Designing an antibody Fv against ribosomal protein uL18

A lone phenylalanine, set on a strand in a surface rich in arginine and histidine, was the most distinctive residue of this site. The target was large ribosomal subunit protein uL18 from Synechococcus sp.

Target sequence: MKTSRKITTQRRHRRIRRKVFGTAERPRLAVFRSHRHIYAQVIDDVAQHTLASASTLDRELREKFKETGTATQEAAALVGRSVAERALQMGISRVVFDRGGKLYHGRVQALAEAAREAGLQF

Starting Fv: VH: EVQLVESGAEVKKPGSSVKVSCKASGDSFSNYAYSWVRQAPGQGLEWMGGINLSFDLINYAQKFQGRVTITADESTSTAYMELSSLRSEDTAVYYCARRLETEESWEFVGGALEVWGQGTTVTVSS VL: QSALTQPASVSGSLGQSVTISCTGSSSDIGHYGLVSWYQQHPGKAPNLMIYDDKRASGVSNRFSGSKSGNTASLTISGLQAEDEADYYCSSLDSLLVEVFGGGTKLTVL

In silico complex, binder last:
């Protein structure tokens, strides 16, 4: 069975991924990016549980994404602000940032900077 | 095509643990996400948790937090689910399932469960 | 873990159409808007029929899915005897937990 191009790309990303570990006190802010979307999760790696999330798939934010698109730095900033606000509502202010092997620029950077502006410390 | 082959039926006593295996045929095991879904006799489907090997993510349903452990062995292309402190209400068929992967909106948040194992019957009785 | 609401049973005669509803909330169906449908015959594993608005590979065009707000629907047209089964909807909630409906038993009369 021939693997799809998408599956082969995901395999390469796993090979280069550097592991970052989150706890309940300092969860992992993990960022995942596709061509069309960006996702952020706040994860307790000890409990194996997602504490907060936000993405360009969130219907709550859809009116804003109609103006910015979903694959833009402005959309990434909205996601970063949203995940930070949701984490803060859960009492989480300190995280460890996990860029998932992606370079720290573009959409990943926009997300992280917006999360910091919203009050997350990392 | 990909097949998921689960381990055989188990009879367990209350208070013990069970570990069900799910061997994936084909290649690219580590590129997919796998879920465990159970079904008690005459009841519906209940998601227990899943593992996404591509994103190093494990997530458990709240009901099973603390009793369920999901792992994978990439060298044997096998996912495992272990449920501890068994009770009679844990009697069920336990399915493993692999998520559909697409380039669209399902890539990260977990696609539909496309490929299912045959199910493992676990009976908990004294 | 919340559940999606489905009618316990529906019935239809051969050749008719039936619709099975699936109602959730803003924290599941209303959050991502992605709904899947599974068919399960007695003694067998579930089989994916619909994901979002698409049919799974090999699934007859008699099966279609739709959604509006927090509600999704599975429509089966031209009912055949082999359509008699249990049907489950599912969606992912805002914390990435999979939520299933309670299931609908379809009887073909």
């Amino acid at each position: 069975m021939k693997t799809s191009r998408k599956i082969t790309t995901q395999r390469r990303h796993r090979r280069i991924r550097r592991k970052v570990f989150g706890t309940a006190e300092r969860p992992r802010l993990a960022v995942f990016r596709s061509h069309r979307h960006i996702y952020a999760q706040v994860i307790d790696d000890v409990a194996q549980h997602t504490l907060a999330s936000a993405s360009t798939l969130d219907r709550e934010l859809r009116e804003k994404f109609k103006e910015t698109g979903t694959a833009t730095q402005e959309a990434a900033a909205l996601v970063g602000r949203s995940v930070a606000e949701r984490a803060l509502q859960m009492g989480i202010s300190r995280v460890v940032f996990d860029r998932g092997g992606k370079l720290y620029h573009g959409r990943v950077q926009a997300l992280a900077e917006a999360a910091r502006e919203a009050g997350l410390q990392f | 095509e990909v097949q998921l082959v689960e381990s055989g039926a188990e009879v367990k006593k209350p208070g013990s643990s069970v570990k069900v295996s799910c061997k994936a045929s084909g290649d690219s095991f580590s590129n997919y996400a796998y879920s465990w879904v159970r079904q008690a006799p005459g009841q519906g489907l209940e998601w227990m948790g899943g593992i996404n090997l591509s994103f190093d993510l494990i997530n458990y349903a709240q009901k099973f937090q603390g009793r369920v452990t999901i792992t994978a062995d990439e060298s044997t292309s096998t996912a495992y689910m272990e449920l501890s402190s068994l009770r009679s209400e844990d009697t069920a068929v336990y399915y493993c399932a692999r998520r559909l992967e697409t380039e669209e909106s399902w890539e990260f948040v977990g696609g539909a469960l496309e490929v299912w194992g045959q199910g493992t019957t676990v009976t908990v009785s004294s | 873990q919340s559940a999606l609401t489905q009618p316990a049973s529906v019935s239809g005669s051969l050749g008719q159409s039936v619709t099975i509803s699936c109602t959730g909330s803003s924290s599941d169906i209303g959050h991502y808007g992605l709904v899947s449908w599974y068919q399960q015959h007695p003694g067998k594993a579930p089989n994916l029929m619909i994901y979002d608005d698409k049919r799974a590979s090999g699934v007859s065009n008699r099966f279609s899915g739709s959604k509006s707000g927090n509600t999704a629907s599975l429509t089966i047209s031209g009912l055949q005897a082999e359509d008699e089964a249990d049907y489950y909807c599912s969606s992912l909630d805002s914390l990435l937990v999979e939520v299933f409906g309670g299931g609908t038993k379809l009887t073909v009369l």

Every structure and binding outcome here came from a prediction model, and none from an assay. Numbering is sequential along each chain and follows no antibody scheme. Each trial edited the incumbent, meaning the best design so far. The first incumbent was the starting Fv, which the model could not place reliably on the target.

1. The predicted effect of heavy Ser54 to Asn, heavy Ile58 to Asn and light His31 to Arg, judged against the incumbent, was neutral. CDR-H2 gained amides and CDR-L1 a positive charge, but the Fv still had no dependable placement, and the edits were dropped.

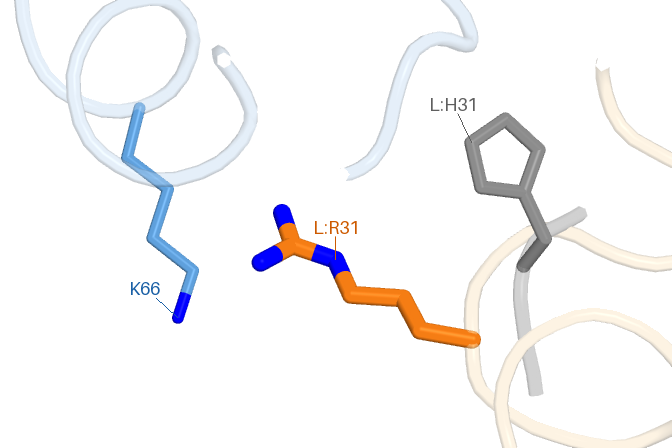
Light His31 to Arg with target Lys66, the old binder laid onto the new pose; close-ups show old side chains gray, new ones orange and target residues blue. Each close-up shows one of several predicted models, with close polar atoms joined by dashes; the text goes by what most predictions agree on, which may be fewer bonds.

2. Per the model, binding after heavy Asn31 to Asp, heavy Ser54 to Ile and light Leu96 to Ala moved neither up nor down. An acid in CDR-H1 might suit a basic target, yet alongside a greasier CDR-H2 and a trimmed CDR-L3 side chain it produced no trustworthy interface. Nothing was kept.

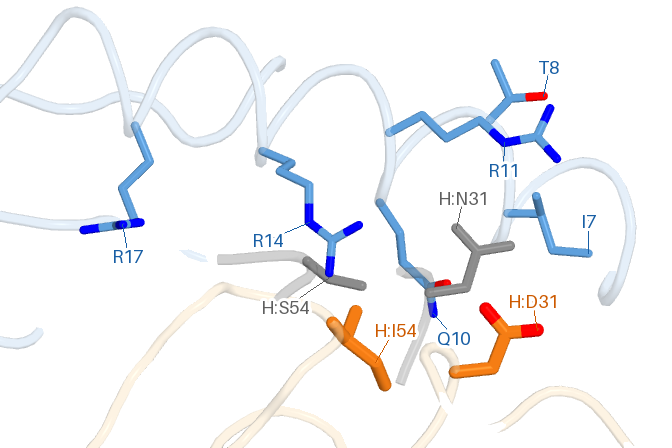
Heavy Ser54 to Ile and Asn31 to Asp, with target Gln10, Arg11, Arg14 and Arg17.

3. For heavy Phe55 to Leu, Glu101 to Asn and Phe108 to Met, the computed binding outlook was neutral. Replacing aromatic rings in CDR-H2 and CDR-H3 and removing a CDR-H3 charge left the docking just as uncertain, so the incumbent stayed.

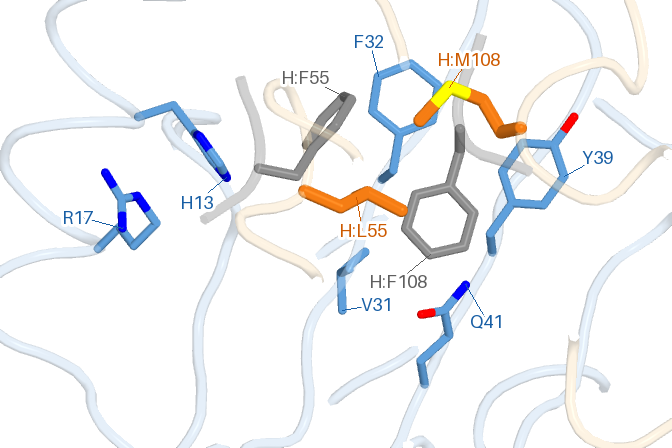
Heavy Phe55 to Leu and Phe108 to Met, with target Arg17, Phe32, Tyr39 and Gln41.

4. The modelled effect of heavy Asp56 to Gly, Glu107 to Asp and Phe108 to Leu was neutral. CDR-H2 lost an acid, while CDR-H3 got smaller side chains but kept its charge at 107. No clear pose emerged, and the edits were discarded.

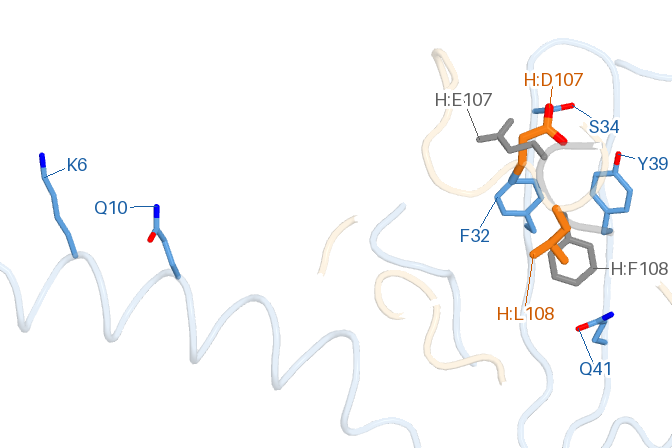
Heavy Glu107 to Asp and Phe108 to Leu, with target Phe32, Ser34, Tyr39 and Gln41.

5. After heavy Asn31 to Asp, heavy Phe55 to Leu and light Ser94 to Leu, predicted binding stayed level. The extra CDR-H1 acid and the leucines in CDR-H2 and CDR-L3 gave no contacts firm enough to interpret, and none was retained.

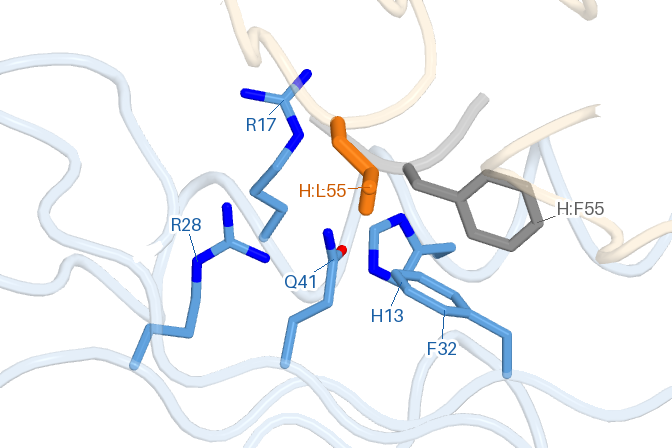
Heavy Phe55 to Leu, with target His13, Arg17, Arg28, Phe32 and Gln41.

6. With heavy Ser54 to Asn, heavy Asp56 to Gly and light His31 to Arg, the predicted outlook was unchanged. The Fv became more positive, generally an awkward match for a basic surface, though without a reliable pose that could not be judged. The starting design remained.

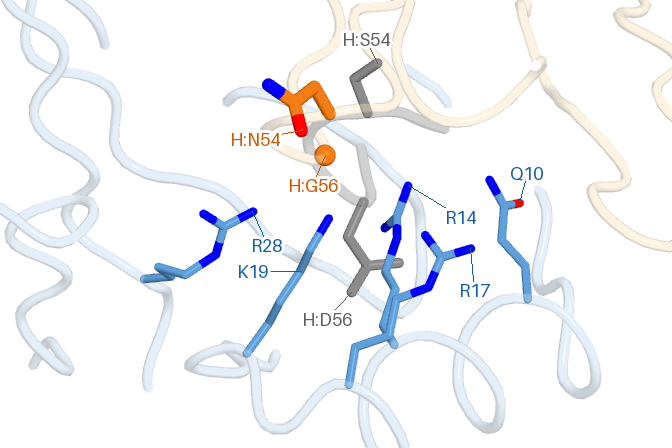
Heavy Asp56 to Gly and Ser54 to Asn, with target Gln10, Arg14, Arg17 and Arg28.

7. The computed effect of heavy Ser54 to Glu, heavy Leu57 to Asn and light Tyr32 to Met was neutral. A more polar, more acidic CDR-H2 and a flexible side chain replacing a CDR-L1 ring did not settle the Fv, and the set was dropped.

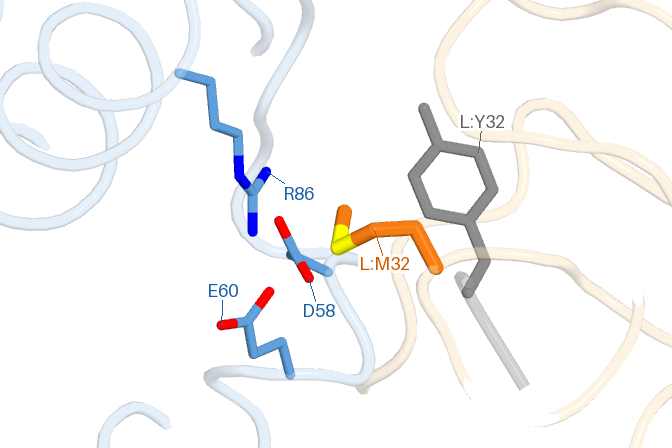
Light Tyr32 to Met, with target Asp58, Glu60 and Arg86, the old binder laid onto the new pose.

8. In the model, heavy Phe55 to His, heavy Glu101 to Asn and light Ser94 to Pro moved binding in neither direction. Histidine offered a more polar ring, asparagine removed a charge and proline restricted the CDR-L3 backbone, but placement remained unresolved. The incumbent held.

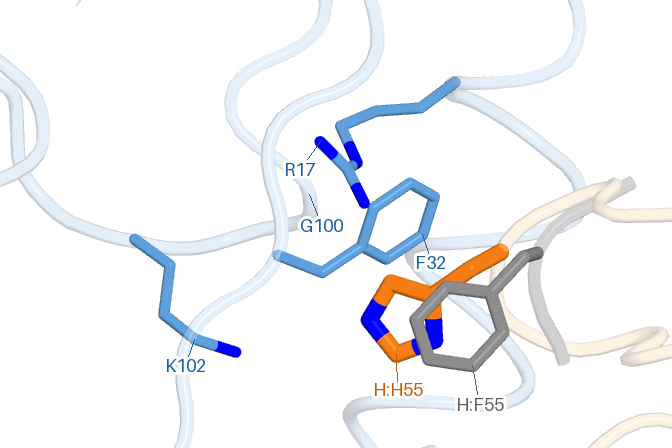
Heavy Phe55 to His, with target Arg17, Phe32, Gly100 and Lys102.

9. For heavy Tyr32 to Phe, heavy Thr102 to Tyr and light Tyr32 to Phe, the expected outlook was neutral. Removing hydroxyls from CDR-H1 and CDR-L1 while adding a ring to CDR-H3 yielded no credible complex, so these were set aside.

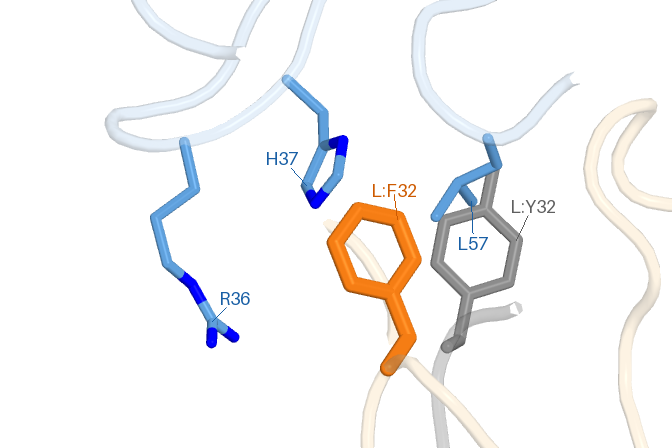
Light Tyr32 to Phe, with target Arg36, His37 and Leu57, the old binder laid onto the new pose.

10. The predicted effect of heavy Leu57 to His alone was neutral, and it was not kept. A polar ring replaced an aliphatic side chain in CDR-H2, but a tie between two poorly placed designs said little about that position's preference.

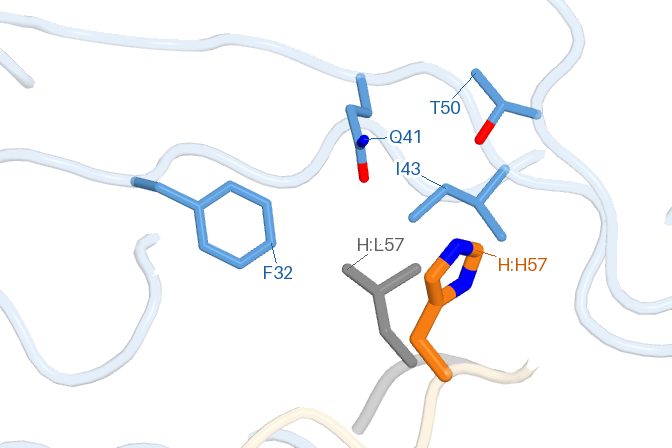
Heavy Leu57 to His, with target Phe32, Gln41, Ile43 and Thr50.

11. Per the model, binding after heavy Ser54 to Asn, Glu101 to Ile and Glu107 to Phe moved sharply upward, and all three were carried forward. The Fv now had a defined pose, with heavy Phe107 in CDR-H3 lying against target Phe32, Arg33, Ser34 and Tyr39. Heavy Asn54 only grazed target Arg15, and heavy Ile101 made no lasting contact. A nonpolar ring plausibly suited that aromatic patch better than glutamate or the aspartate of trial 4. Neither Asn54 nor loss of the charge at heavy 101 had rescued earlier designs, but no edit was isolated here, so the credit belonged to the set.

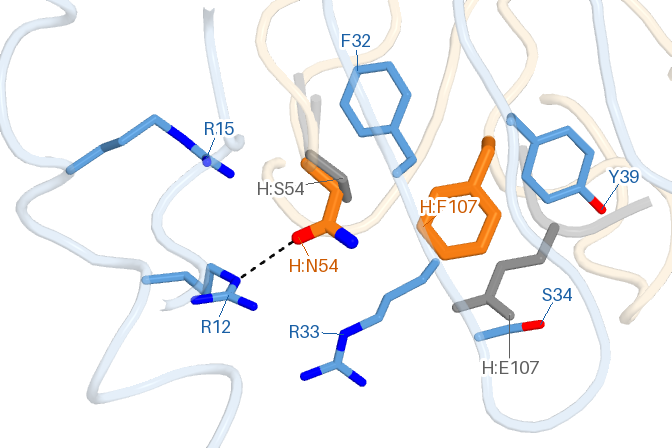
Heavy Glu107 to Phe and Ser54 to Asn, with target Arg15, Phe32, Arg33, Ser34 and Tyr39, the old binder laid onto the new pose.

12. For heavy Arg99 to Ile, heavy Phe107 to Pro and light Leu96 to Asn, the predicted outlook was positive, giving a new incumbent. Heavy Pro107 still rested on target Phe32 and Tyr39, and its backbone hydrogen-bonded to target Gln41, perhaps helped by a stiffer loop. Heavy 99 had no steady contact before or after. Light Leu96 had packed against target Gln41, Thr50 and Ser53, whereas Asn merely brushed Gln41 and Ser53. Heavy Asn59 gained a hydrogen bond to target Thr50, and heavy Gln65 traded packing on target His49 for a bond to the target Ala47 backbone. The set advanced despite losing heavy Leu53's backbone bond to target Arg15 and heavy Glu104's salt bridge with target Arg36.

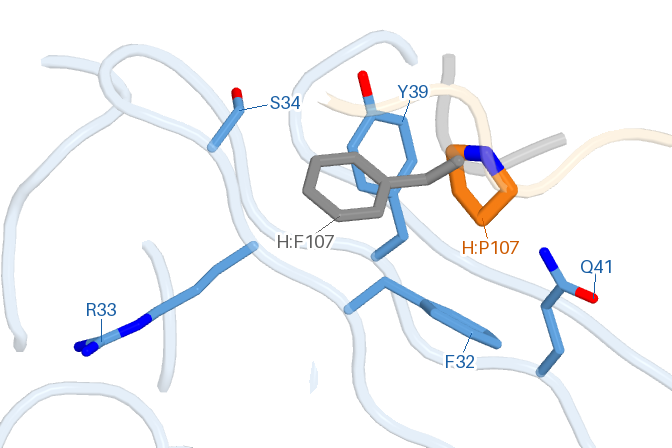
Heavy Phe107 to Pro, with target Phe32, Arg33, Ser34, Tyr39 and Gln41.

13. The modelled effect of heavy Leu57 to Arg, Asn59 to His and Phe108 to Asp was a reduction in binding, and the incumbent stayed. In a shifted pose, heavy 57 left target Phe32 to lie on Ile43 and bond to Thr50, while heavy His59 lacked asparagine's bond to that threonine. Heavy 108 gave up packing against target Tyr39 and Leu57 for hydrogen bonds to Gln41 and Thr50. Heavy Pro107 lost its backbone bond, although heavy Asp56 gained a salt bridge with target Arg14. The new polar contacts apparently did not repay the lost hydrophobic packing.

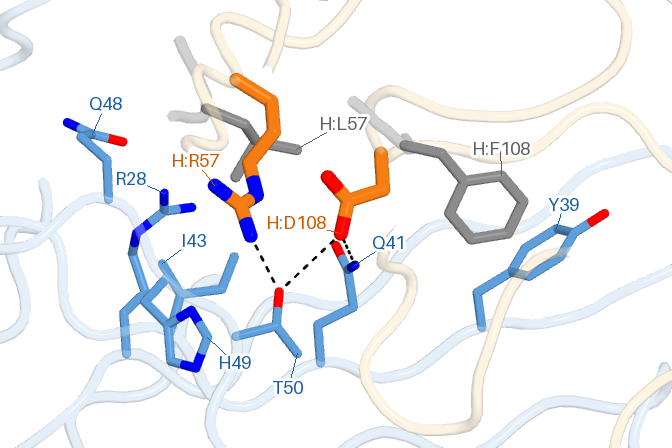
Heavy Leu57 to Arg and Phe108 to Asp, with target Tyr39, Gln41, Ile43 and Thr50.

14. After heavy Asp56 to Gly, heavy Pro107 to Gly and light Asn96 to Leu, predicted binding moved steeply downward, and the edits were rejected. Heavy Gly107 kept the backbone bond to target Gln41 but no longer covered target Phe32 and Tyr39. Heavy 56 exchanged a faint touch on target Arg18 for a backbone bond to Arg17, and light Leu96 recovered its earlier packing. The pose moved, breaking the hydrogen bonds of heavy Asn59 and Gln65 and the salt bridge from heavy Glu103 to target Arg36. Lost ring packing and looser loops were plausible causes.

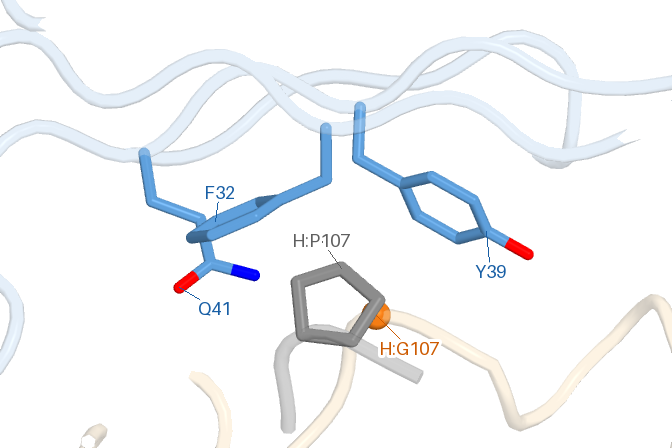
Heavy Pro107 to Gly, with target Phe32, Tyr39 and Gln41.

15. For heavy Asn59 to Gln, the computed binding outlook was positive, and the edit was kept. This CDR-H2 residue retained its hydrogen bond to target Thr50 and now also leaned on target His49. The pose adjusted, bringing heavy Glu104 against target Ser34. As a lone edit it earned the credit, probably because the extra methylene let the amide keep its partner while adding packing along the strand.

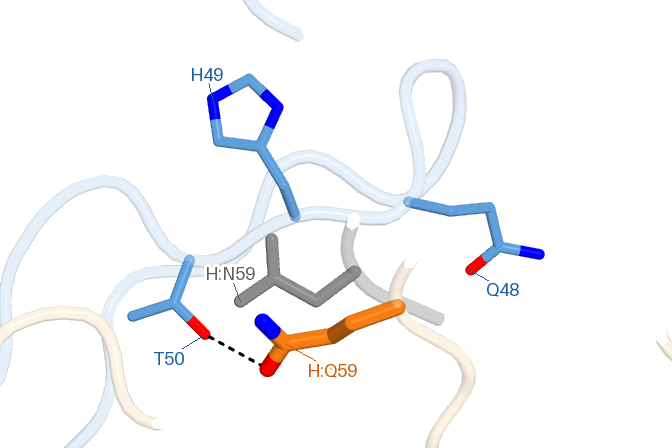
Heavy Asn59 to Gln, with target Gln48, His49 and Thr50.

16. The predicted effect of heavy Asp56 to Gly, light His31 to Phe and light Asn96 to Gln was a large reduction, so none was kept. In the incumbent, heavy Asp56 formed a salt bridge with target Arg17; glycine offered only a backbone bond to target Arg18. Light Phe31 preserved the backbone bond to target Arg59 and added packing on target Asp58 and Arg86, while light Gln96 turned glancing contacts into hydrogen bonds with target Thr50 and Ser53. The lost charge pair or glycine's flexibility may have mattered, but the contacts, mostly gains, did not explain so large a fall.

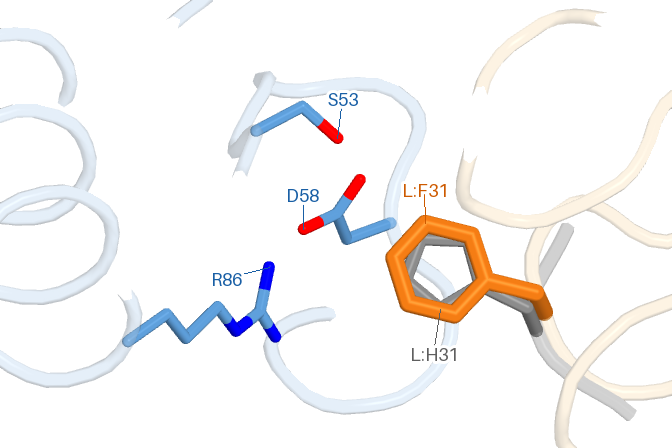
Light His31 to Phe, with target Ser53, Asp58 and Arg86.

17. Per the model, binding after heavy Asp56 to Gly, Gln59 to Asn and Pro107 to Phe dropped far below that of the incumbent, which stayed. Heavy Gly56 lost the bridge to target Arg17, and heavy Asn59 only skimmed target Gln48, His49 and Thr50. Heavy Phe107 packed against target Phe32, Tyr39 and Gln41 without proline's backbone bond. As the pose shifted, heavy Glu103 lost its bridge to target Arg36, and heavy Glu104 its bond to the target His35 backbone. Gly56 was common to the steep falls in trials 14, 16 and 17, making it a suspect, though it was never tested alone.

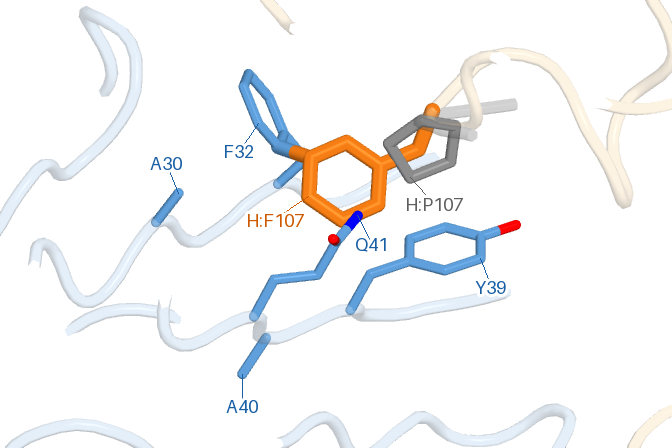
Heavy Pro107 to Phe, with target Ala30, Phe32, Tyr39, Ala40 and Gln41.

18. For heavy Ser105 to Gln, the predicted outlook was roughly neutral, and serine stayed. Both residues sat against target Ser34 and bonded to target Tyr39 through the CDR-H3 backbone, which probably explained why side-chain length mattered little. Elsewhere, new salt bridges from heavy Asp56 and Glu74 to target Arg18 and Arg14, respectively, came with lost packing on target His35 and His49.

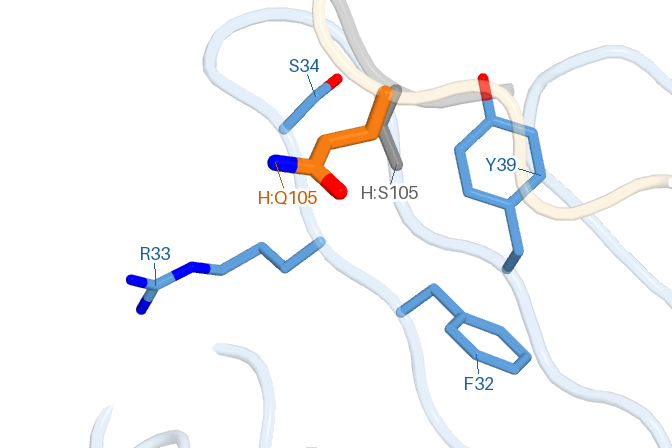
Heavy Ser105 to Gln, with target Phe32, Arg33, Ser34 and Tyr39.

The best design overall came from trial 15 and was predicted to bind far better than the start, with a confidently modelled interface. It carried heavy Asn54, Gln59, Ile99, Ile101 and Pro107, plus light Asn96.

Final Fv: VH: EVQLVESGAEVKKPGSSVKVSCKASGDSFSNYAYSWVRQAPGQGLEWMGGINLNFDLIQYAQKFQGRVTITADESTSTAYMELSSLRSEDTAVYYCARILITEESWPFVGGALEVWGQGTTVTVSS VL: QSALTQPASVSGSLGQSVTISCTGSSSDIGHYGLVSWYQQHPGKAPNLMIYDDKRASGVSNRFSGSKSGNTASLTISGLQAEDEADYYCSSLDSLNVEVFGGGTKLTVL

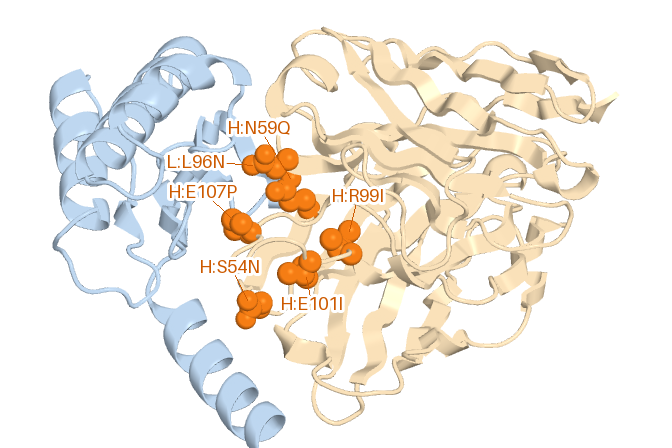
The whole final complex, with the target pale blue, the binder pale orange and side chains that differ from the start as orange spheres.

The predictions favored nonpolar cover for target Phe32 and Tyr39. Heavy Phe55, Leu57 and Pro107 met the phenylalanine, heavy Pro107 and Phe108 met the tyrosine, and heavy Phe108 and light Tyr32 covered target Leu57. At heavy 107, proline combined ring packing with a backbone bond to target Gln41.

Around that core, they favored glutamine over asparagine at heavy 59, reaching target His49 and Thr50, and acids at heavy 56, 103 and 104, facing target Arg17, Arg36 and His35 respectively. Heavy Ile58, Tyr60 and Gln65 held the edge at target Ala47 and Gln48. Heavy 105, light 31 and light 94 bonded through their backbones, and heavy 105 accepted either serine or glutamine.

The predictions disfavored designs with glycine at heavy 56 or 107, or with charges replacing the hydrophobic residues at heavy 57 and 108, although those warnings came from combined edits. Extra hydrogen bonds were no guide to better predicted binding when the aromatic packing or the surrounding salt bridges were lost along the way.